Mutating a minibinder against Ag1

Target, Ag1: MQHWPLCILLLCLVFCDVSTQRKKKTVQTLSRGWGDDISWAQTYEEGLAKAAKSKKPLMIIHHLEDCPHSIALKKAFSEHQSIQRMAKSEFIMLNLVHETTDTHLAPDGFYVPRIMFVDPTLTVRADIVGKYANRMYTYEPDDIDFLAENMIKAKILLKEEHEEHDDL

Starting binder: QEEDRIYTDEEIAEFFEFRRRHLPGFYGNFEDWLERNPGAPQEERSRVFREYKRTFLRVRELLAQ

A model of the two together, with the target as the first chain:
């Protein structure tokens, strides 16, 4: 008795199903729940370069998938219409699913969620802080309107000399 | 090898001059970190500087494209 060639054909059908699921697996959004209408940069260096080229500020969100504070902030962020509008059209946006290892982005130590701004001259806006002295760059969901205010602040260049030069 | 390199204060200062000429705004957090960590060992300063230098050079590469 011989094994059926049909077992090989069934494996081919499984390959077609795997190919279909592979397409679903490979279709990943860089939004990670922070807003699907926003165009997200892939890396910090790409975000910096895009900010310099476009003359838009960069907003960087560090988070972890299993962090309750990150999850709660993400929900508030994604549901805030003014934040989503500003992020879509006025910012270069980046989210990274890890704590930063870059001490330049962590002047007060390491934690998530963390939101940092970089202006188009590539100066990190460590002066733009949230409400908590022990975690100056984190926000709670109830702070979401304050985050929106800080996004407006982030559009103002730190170095006023560039603005004065342009006026002349 | 780059990850283990120890930079002298003179090498760091020369890089700051180079940075100021090419991306003056990229001054940012490393200089602030140095002010907040004046007693940091040379190994720690080199580690933080390596991160800064790597990011700067990569950004310059992307801007040249």
């Amino acid at each position: 008795m011989q094994h059926w060639p049909l077992c090989i054909l069934l494996l081919c059908l499984v390959f077609c199903d795997v190919s279909t699921q592979r397409k679903k697996k490979t279709v990943q959004t860089l939004s990670r729940g922070w807003g699907d209408d926003i165009s997200w940069a892939q890396t910090y260096e790409e975000g910096l370069a895009k900010a310099a080229k476009s003359k838009k500020p960069l907003m960087i969100i560090h988070h972890l998938e299993d962090c309750p504070h990150s999850i709660a902030l993400k929900k508030a962020f994604s549901e805030h219409q003014s934040i989503q509008r500003m992020a879509k059209s006025e910012f270069i946006m980046l989210n990274l699913v890890h704590e930063t290892t870059d001490t330049h982005l962590a002047p007060d130590g390491f934690y998530v969620p963390r939101i940092m701004f970089v202006d188009p001259t590539l100066t990190v806006r460590a002066d733009i802080v949230g409400k908590y002295a022990n975690r100056m760059y984190t926000y709670e969901p109830d702070d979401i309107d304050f985050l929106a205010e800080n996004m407006i602040k982030a559009k103002i260049l730190l170095k006023e000399e560039h603005e004065e030069h342009d006026d002349l | 090898q780059e990850e283990d390199r120890i930079y002298t204060d003179e090498e760091i200062a020369e890089f700051f001059e180079f940075r100021r000429r090419h991306l003056p705004g990229f001054y940012g957090n490393f200089e602030d970190w140095l002010e907040r960590n004046p007693g940091a060992p040379q190994e720690e300063r080199s580690r933080v500087f390596r991160e800064y230098k790597r990011t700067f050079l990569r950004v310059r590469e992307l801007l040249a494209q």

Every structure and outcome here is a computed prediction, and none comes from a laboratory measurement.

1. What does tyrosine in place of Arg58 do, given that this arginine in the binder's third helix lies against target Glu45? The predicted effect is negative, so the starting design remains the incumbent. The variant has no reliable placement on Ag1, perhaps because a positive charge suits the glutamate better than an aromatic ring does.

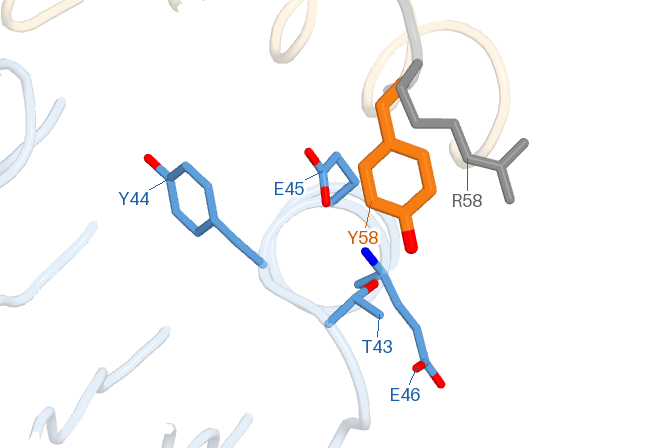
Tyrosine (orange) in place of Arg58 (gray), overlaid on the earlier pose, with target Tyr44, Glu45 and Glu46 in blue. In every panel, a dashed line is a polar contact in that particular model; some don't hold up in repeat predictions, and the text doesn't count them.

2. Binder Tyr52 touches target His104, Thr55 touches target Tyr44, and Leu63 meets target Ala49 and Lys53. How does a variant fare with serine in place of Tyr52, histidine in place of Thr55 and aspartate in place of Leu63? The predicted effect is strongly negative, and no convincing complex forms. Lost hydrophobic surface is a plausible cause, though no single mutation can be blamed.

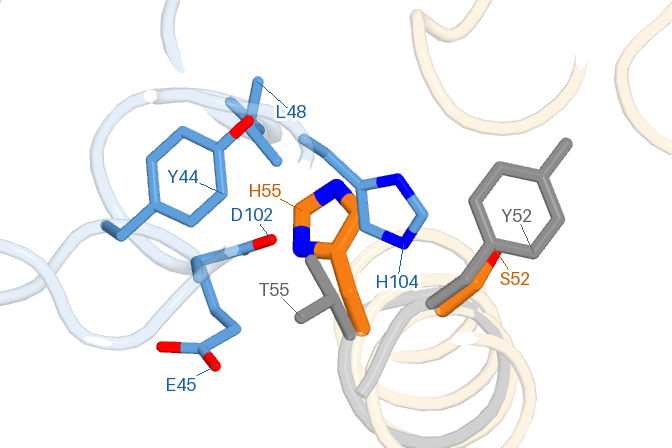
Histidine in place of Thr55 and serine in place of Tyr52, overlaid on the earlier pose near target Tyr44 and His104.

3. What about phenylalanine in place of Arg19, threonine in place of Gly28 and isoleucine in place of Leu63, where only the leucine steadily touches the target, at Ala49 and Lys53? The predicted effect is positive, and this variant becomes the incumbent. Ile63 keeps the same partners, Phe19 and Thr28 make no lasting contact, and binder Trp33 gains a hydrogen bond to target Thr103. The benefit may be indirect and belongs to the mutations as a group.

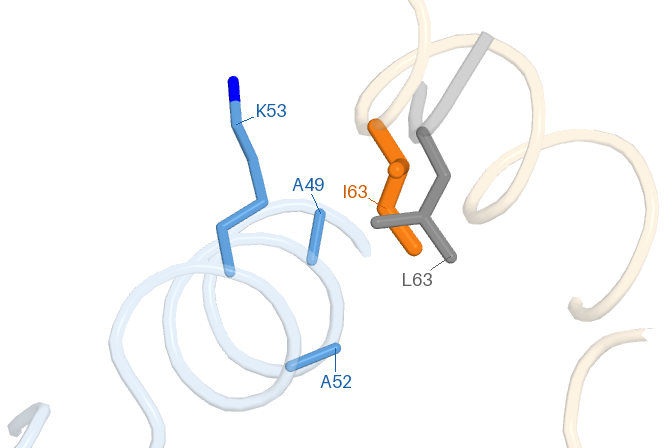
Isoleucine in place of Leu63, beside target Ala49, Ala52 and Lys53.

4. Asn29, in the binder's second helix, rests against target His104 and Val124 and hydrogen-bonds to the target backbone at Leu122 and Val124. What follows from aspartate in place of Asn29, together with proline in place of Thr28 and serine in place of Glu43, neither a steady contact? The predicted effect is sharply negative, leaving the binder's position uncertain. Aspartate lacks asparagine's hydrogen-bond donor and proline can distort a helix, so either could be responsible.

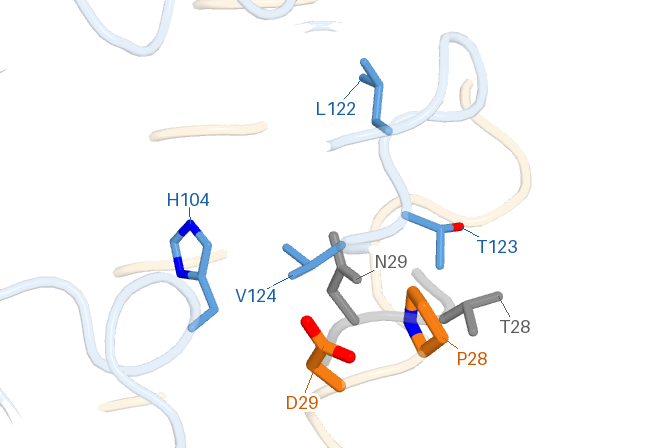
Aspartate in place of Asn29 and proline in place of Thr28, near target His104, Leu122 and Val124.

5. How do glycine in place of Asn29, arginine in place of Glu51 and isoleucine in place of Val59 work together? Asn29 bonds to the target backbone, Glu51 touches and hydrogen-bonds to target Thr101, and Val59 nestles among target Glu45, Leu48 and Ala49. The predicted effect is large and negative, with no dependable pose. Glycine cannot make asparagine's side-chain bonds, which may matter, but the other mutations could contribute.

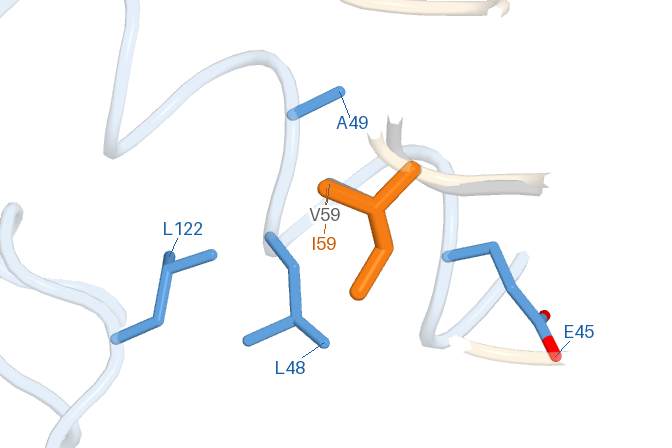
Isoleucine in place of Val59, among target Glu45, Leu48, Ala49 and Leu122.

6. What happens with histidine in place of Phe26, alanine in place of Asn29, lysine in place of Arg36 and arginine in place of Ile63? Phe26 grazes target Leu48, Thr121 and Leu122, and Arg36 grazes target His104 and Pro107, while Asn29 and Ile63 have the contacts described above. The predicted effect is strongly negative, and the binder finds no clear seat. Possible causes include losing the Asn29 amide and bringing a positive charge near target Lys53.

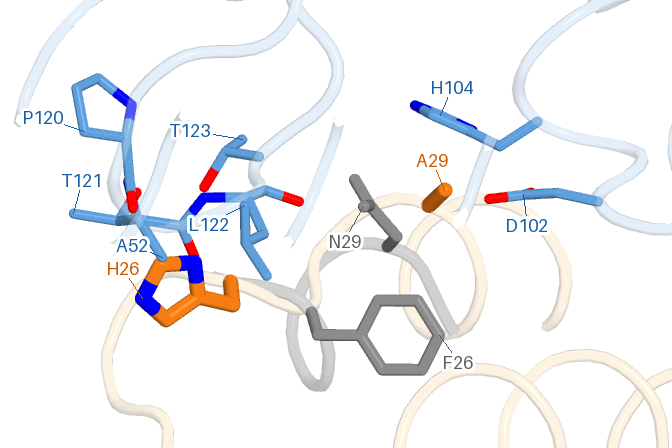
Alanine in place of Asn29 and histidine in place of Phe26, overlaid on the earlier pose near target His104, Thr121 and Leu122.

7. Binder Pro24 brushes target Thr121. What does histidine in place of Pro24 bring? It brings a negative predicted effect. His24 brushes the same threonine and binder Phe26 settles against target Leu122, but binder Trp33 loses its bond to target Thr103. Proline's rigidity may help position the second helix.

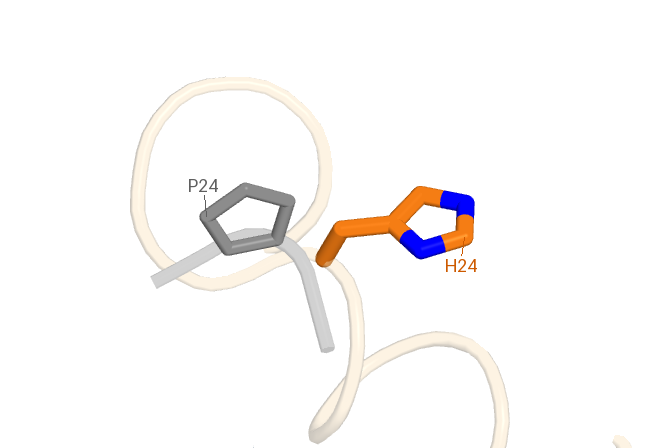
Histidine in place of Pro24, with no target residue close enough to draw.

8. What is the result of arginine in place of Leu62, which lies against target Glu45 and Ala49? The predicted effect is strongly negative, and no trustworthy pose emerges. Although arginine could in principle pair with the glutamate, this spot seems to prefer compact, nonpolar packing.

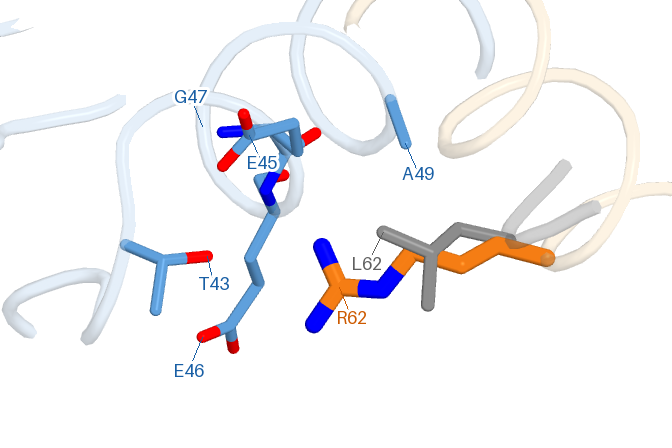
Arginine in place of Leu62, overlaid on the earlier pose near target Glu45, Glu46 and Ala49.

9. Binder Gly25 shares a backbone-to-backbone hydrogen bond with target Thr121. How does alanine in place of Gly25 fare? Its predicted effect is heavily negative, with the docking left unresolved. The added methyl group may disturb the close backbone approach while offering nothing in return.

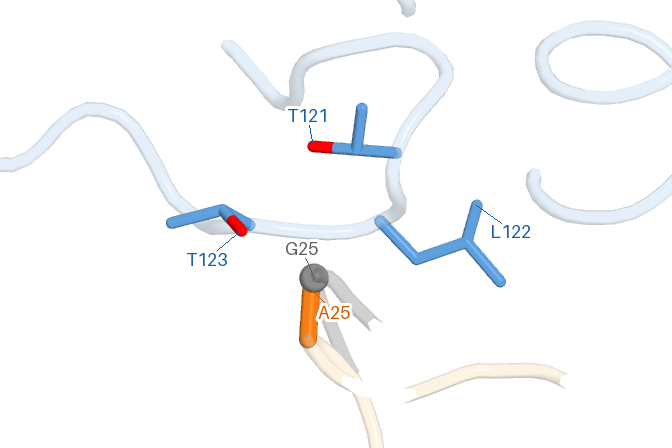
Alanine in place of Gly25, beside target Thr121, Leu122 and Thr123.

10. What comes of leucine in place of Gly25, lysine in place of Arg36 and arginine in place of Glu51? Gly25 bonds to target Thr121, Arg36 skims target His104 and Pro107, and Glu51 bonds to target Thr101. Overall, the predicted effect is negative. In a shifted pose, Leu25 leans on target Thr121, Lys36 has no steady partner, and Arg51 keeps the hydrogen bond while adding a salt bridge to target Asp102. Binder Phe26 also gains packing with target Leu122, but these gains apparently fail to offset the bonds lost from binder Gly25 and Trp33.

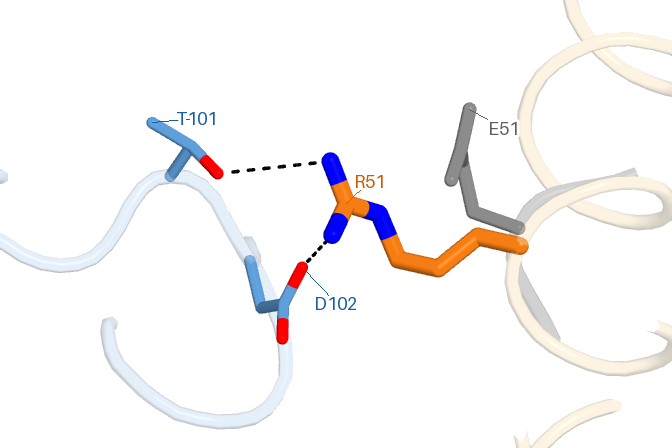
Arginine in place of Glu51, beside target Thr101 and Asp102.

11. Binder Gly25 bonds to target Thr121, Asp32 touches target His104, Ile63 meets target Ala49 and Lys53, and Gln65 grazes that lysine. What about leucine in place of Gly25, serine in place of Asp32, glutamate in place of Ile63 and aspartate in place of Gln65? A large negative predicted effect follows, without a well-defined complex. Charge at the hydrophobic position 63 is one suspect among several.

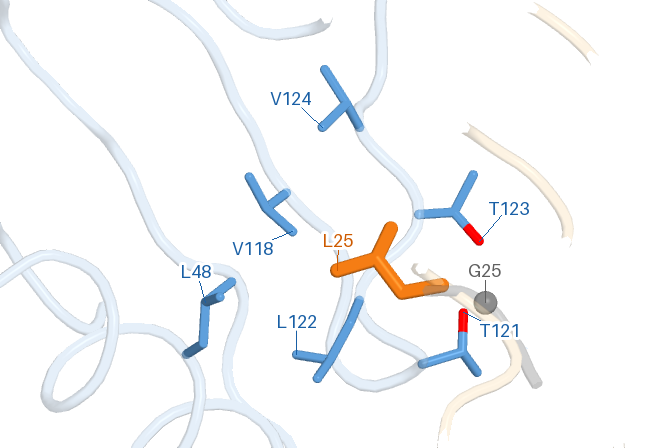
Leucine in place of Gly25, overlaid on the earlier pose near target Thr121, Leu122 and Thr123.

12. How does the design respond to histidine in place of Gly25, methionine in place of Asp32 and serine in place of Arg54? Gly25 and Asp32 contact target Thr121 and His104 respectively, while Arg54 has no steady partner. The predicted effect is strongly negative. With no credible pose to inspect, a disturbed backbone bond at position 25 is only a guess.

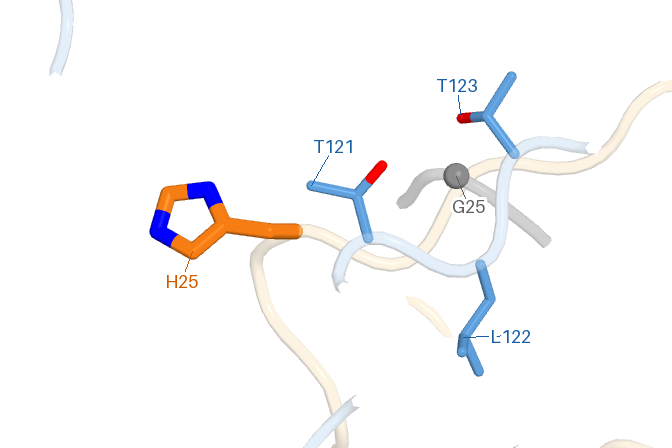
Histidine in place of Gly25, overlaid on the earlier pose near target Thr121, Leu122 and Thr123.

13. What does tyrosine in place of Gly25, the backbone partner of target Thr121, do on its own? The predicted effect is positive, making this variant the incumbent. The pose shifts and Tyr25 reaches target Lys159. Binder Leu23 and Phe26 gain packing with target Ala52 and Leu122 respectively, and binder Tyr27 gains a backbone hydrogen bond to target Thr123. These contacts seem to outweigh the lost bonds to target Thr121, Leu122 and Thr103. Tyrosine may therefore support an alternative fit that alanine is too short to provide.

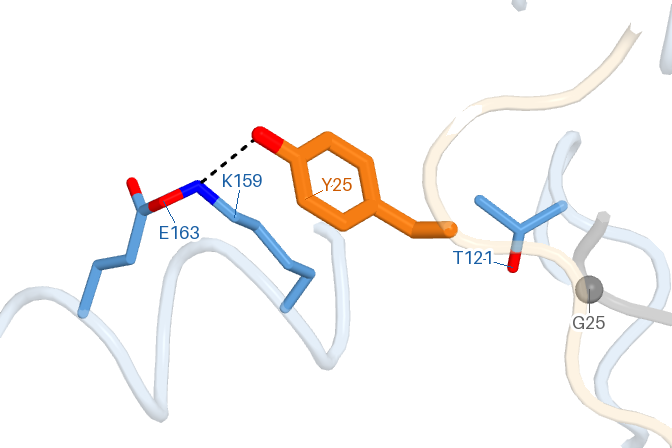
Tyrosine in place of Gly25, with the old binder overlaid on the new pose near target Thr121, Lys159 and Glu163.

14. Binder Phe16 has no steady contact, Tyr25 touches target Lys159, Tyr27 bonds to target Thr123, and Tyr52 touches target His104. What results from isoleucine in place of Phe16, glycine in place of Tyr25, alanine in place of Tyr27 and methionine in place of Tyr52? Together they have a positive predicted effect, and all pass into the incumbent. Gly25 and binder Asn29 regain their bonds to the target backbone at Thr121 and Leu122, while binder Thr28 and Glu51 meet target Thr123 and Thr101. Ile16 and Ala27 have no lasting partners, Met52 only grazes the histidine, and binder Leu23 and Phe56 leave target Ala52 and Leu122. A better fit along the target loop is a likely reason, though no mutation earns sole credit.

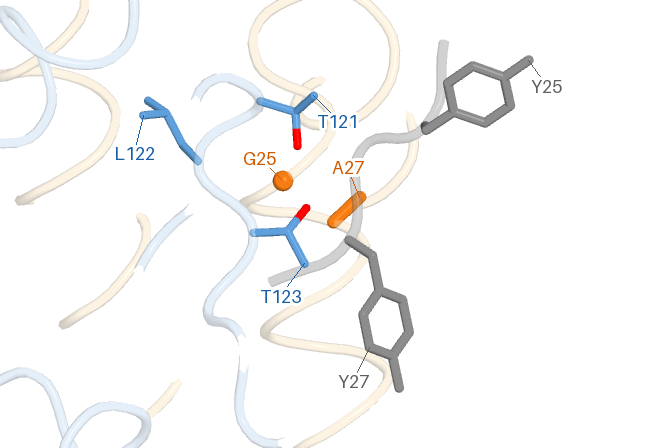
Glycine in place of Tyr25 and alanine in place of Tyr27, with the old binder overlaid on the new pose near target Thr121, Leu122 and Thr123.

15. Binder Asn29 now bonds to the target backbone at Leu122 and Val124 and lies against target Thr123 and Val124. What does aspartate in place of Asn29 do alone? The predicted effect is strongly negative. Asp29 keeps the packing and the Val124 bond but loses the Leu122 bond, probably because a carboxylate cannot donate hydrogen to a backbone carbonyl. Binder Arg36 gains contact with target Pro107, while binder Glu51 leaves target Thr101 and sits near the like charge of target Asp102.

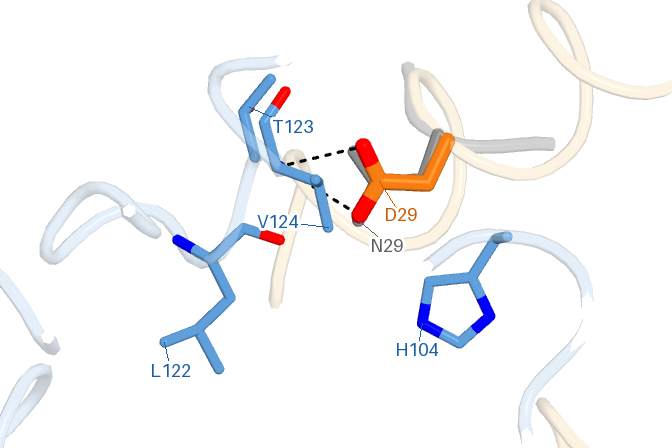
Aspartate in place of Asn29, near target His104, Leu122, Thr123 and Val124.

16. What about serine in place of Thr8, a binder loop residue without a steady target contact? The predicted effect is about neutral, and the incumbent keeps its threonine. Ser8 has no regular partner either, which probably explains why this conservative mutation changes little.

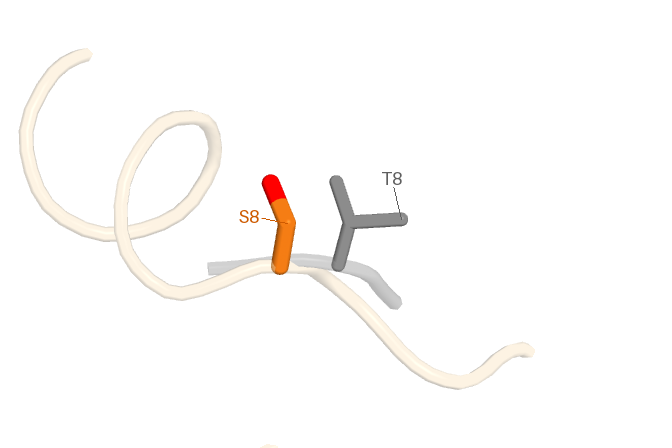
Serine in place of Thr8, with no target residue close enough to draw.

The best design is variant 14, which is predicted to be far better than the start and has a confidently modelled interface: QEEDRIYTDEEIAEFIEFFRRHLPGFATNFEDWLERNPGAPQEERSRVFREMKRTFLRVRELIAQ

It carries isoleucine in place of Phe16, phenylalanine in place of Arg19, alanine in place of Tyr27, threonine in place of Gly28, methionine in place of Tyr52 and isoleucine in place of Leu63.

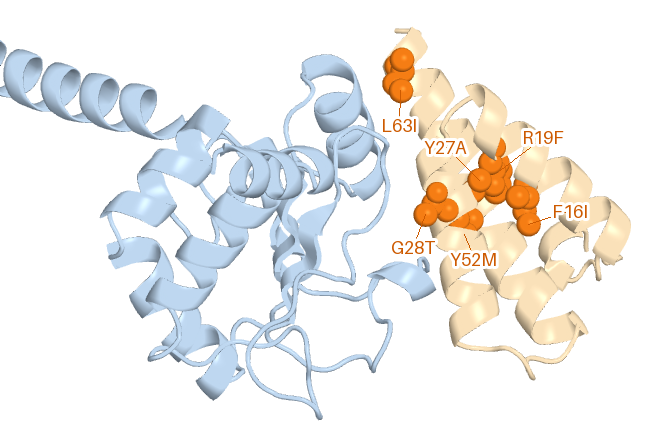
The final complex, with the target pale blue, the binder pale orange and side chains that differ from the start as orange spheres.

The predictions favor a binder that holds two patches of Ag1. Along the target loop from Thr121 to Val124, they favor an amide at binder Asn29 for hydrogen bonding to the backbone, supported by nonpolar Leu23 and Phe26 and by Thr28. Glycine at binder position 25 allows a close backbone approach, while tyrosine suits a shifted pose. Along the target helix from Tyr44 to Lys53, they favor aliphatic side chains at binder positions 59, 62 and 63, with Thr55 against target Tyr44 and positively charged Arg58 beside target Glu45.

In the binder, the predictions argue against aspartate at 29, alanine at 25 and arginine at 62, and less strongly against tyrosine at 58 and histidine at 24. Charge at position 63 also looks unfavorable, although it appears only alongside other mutations.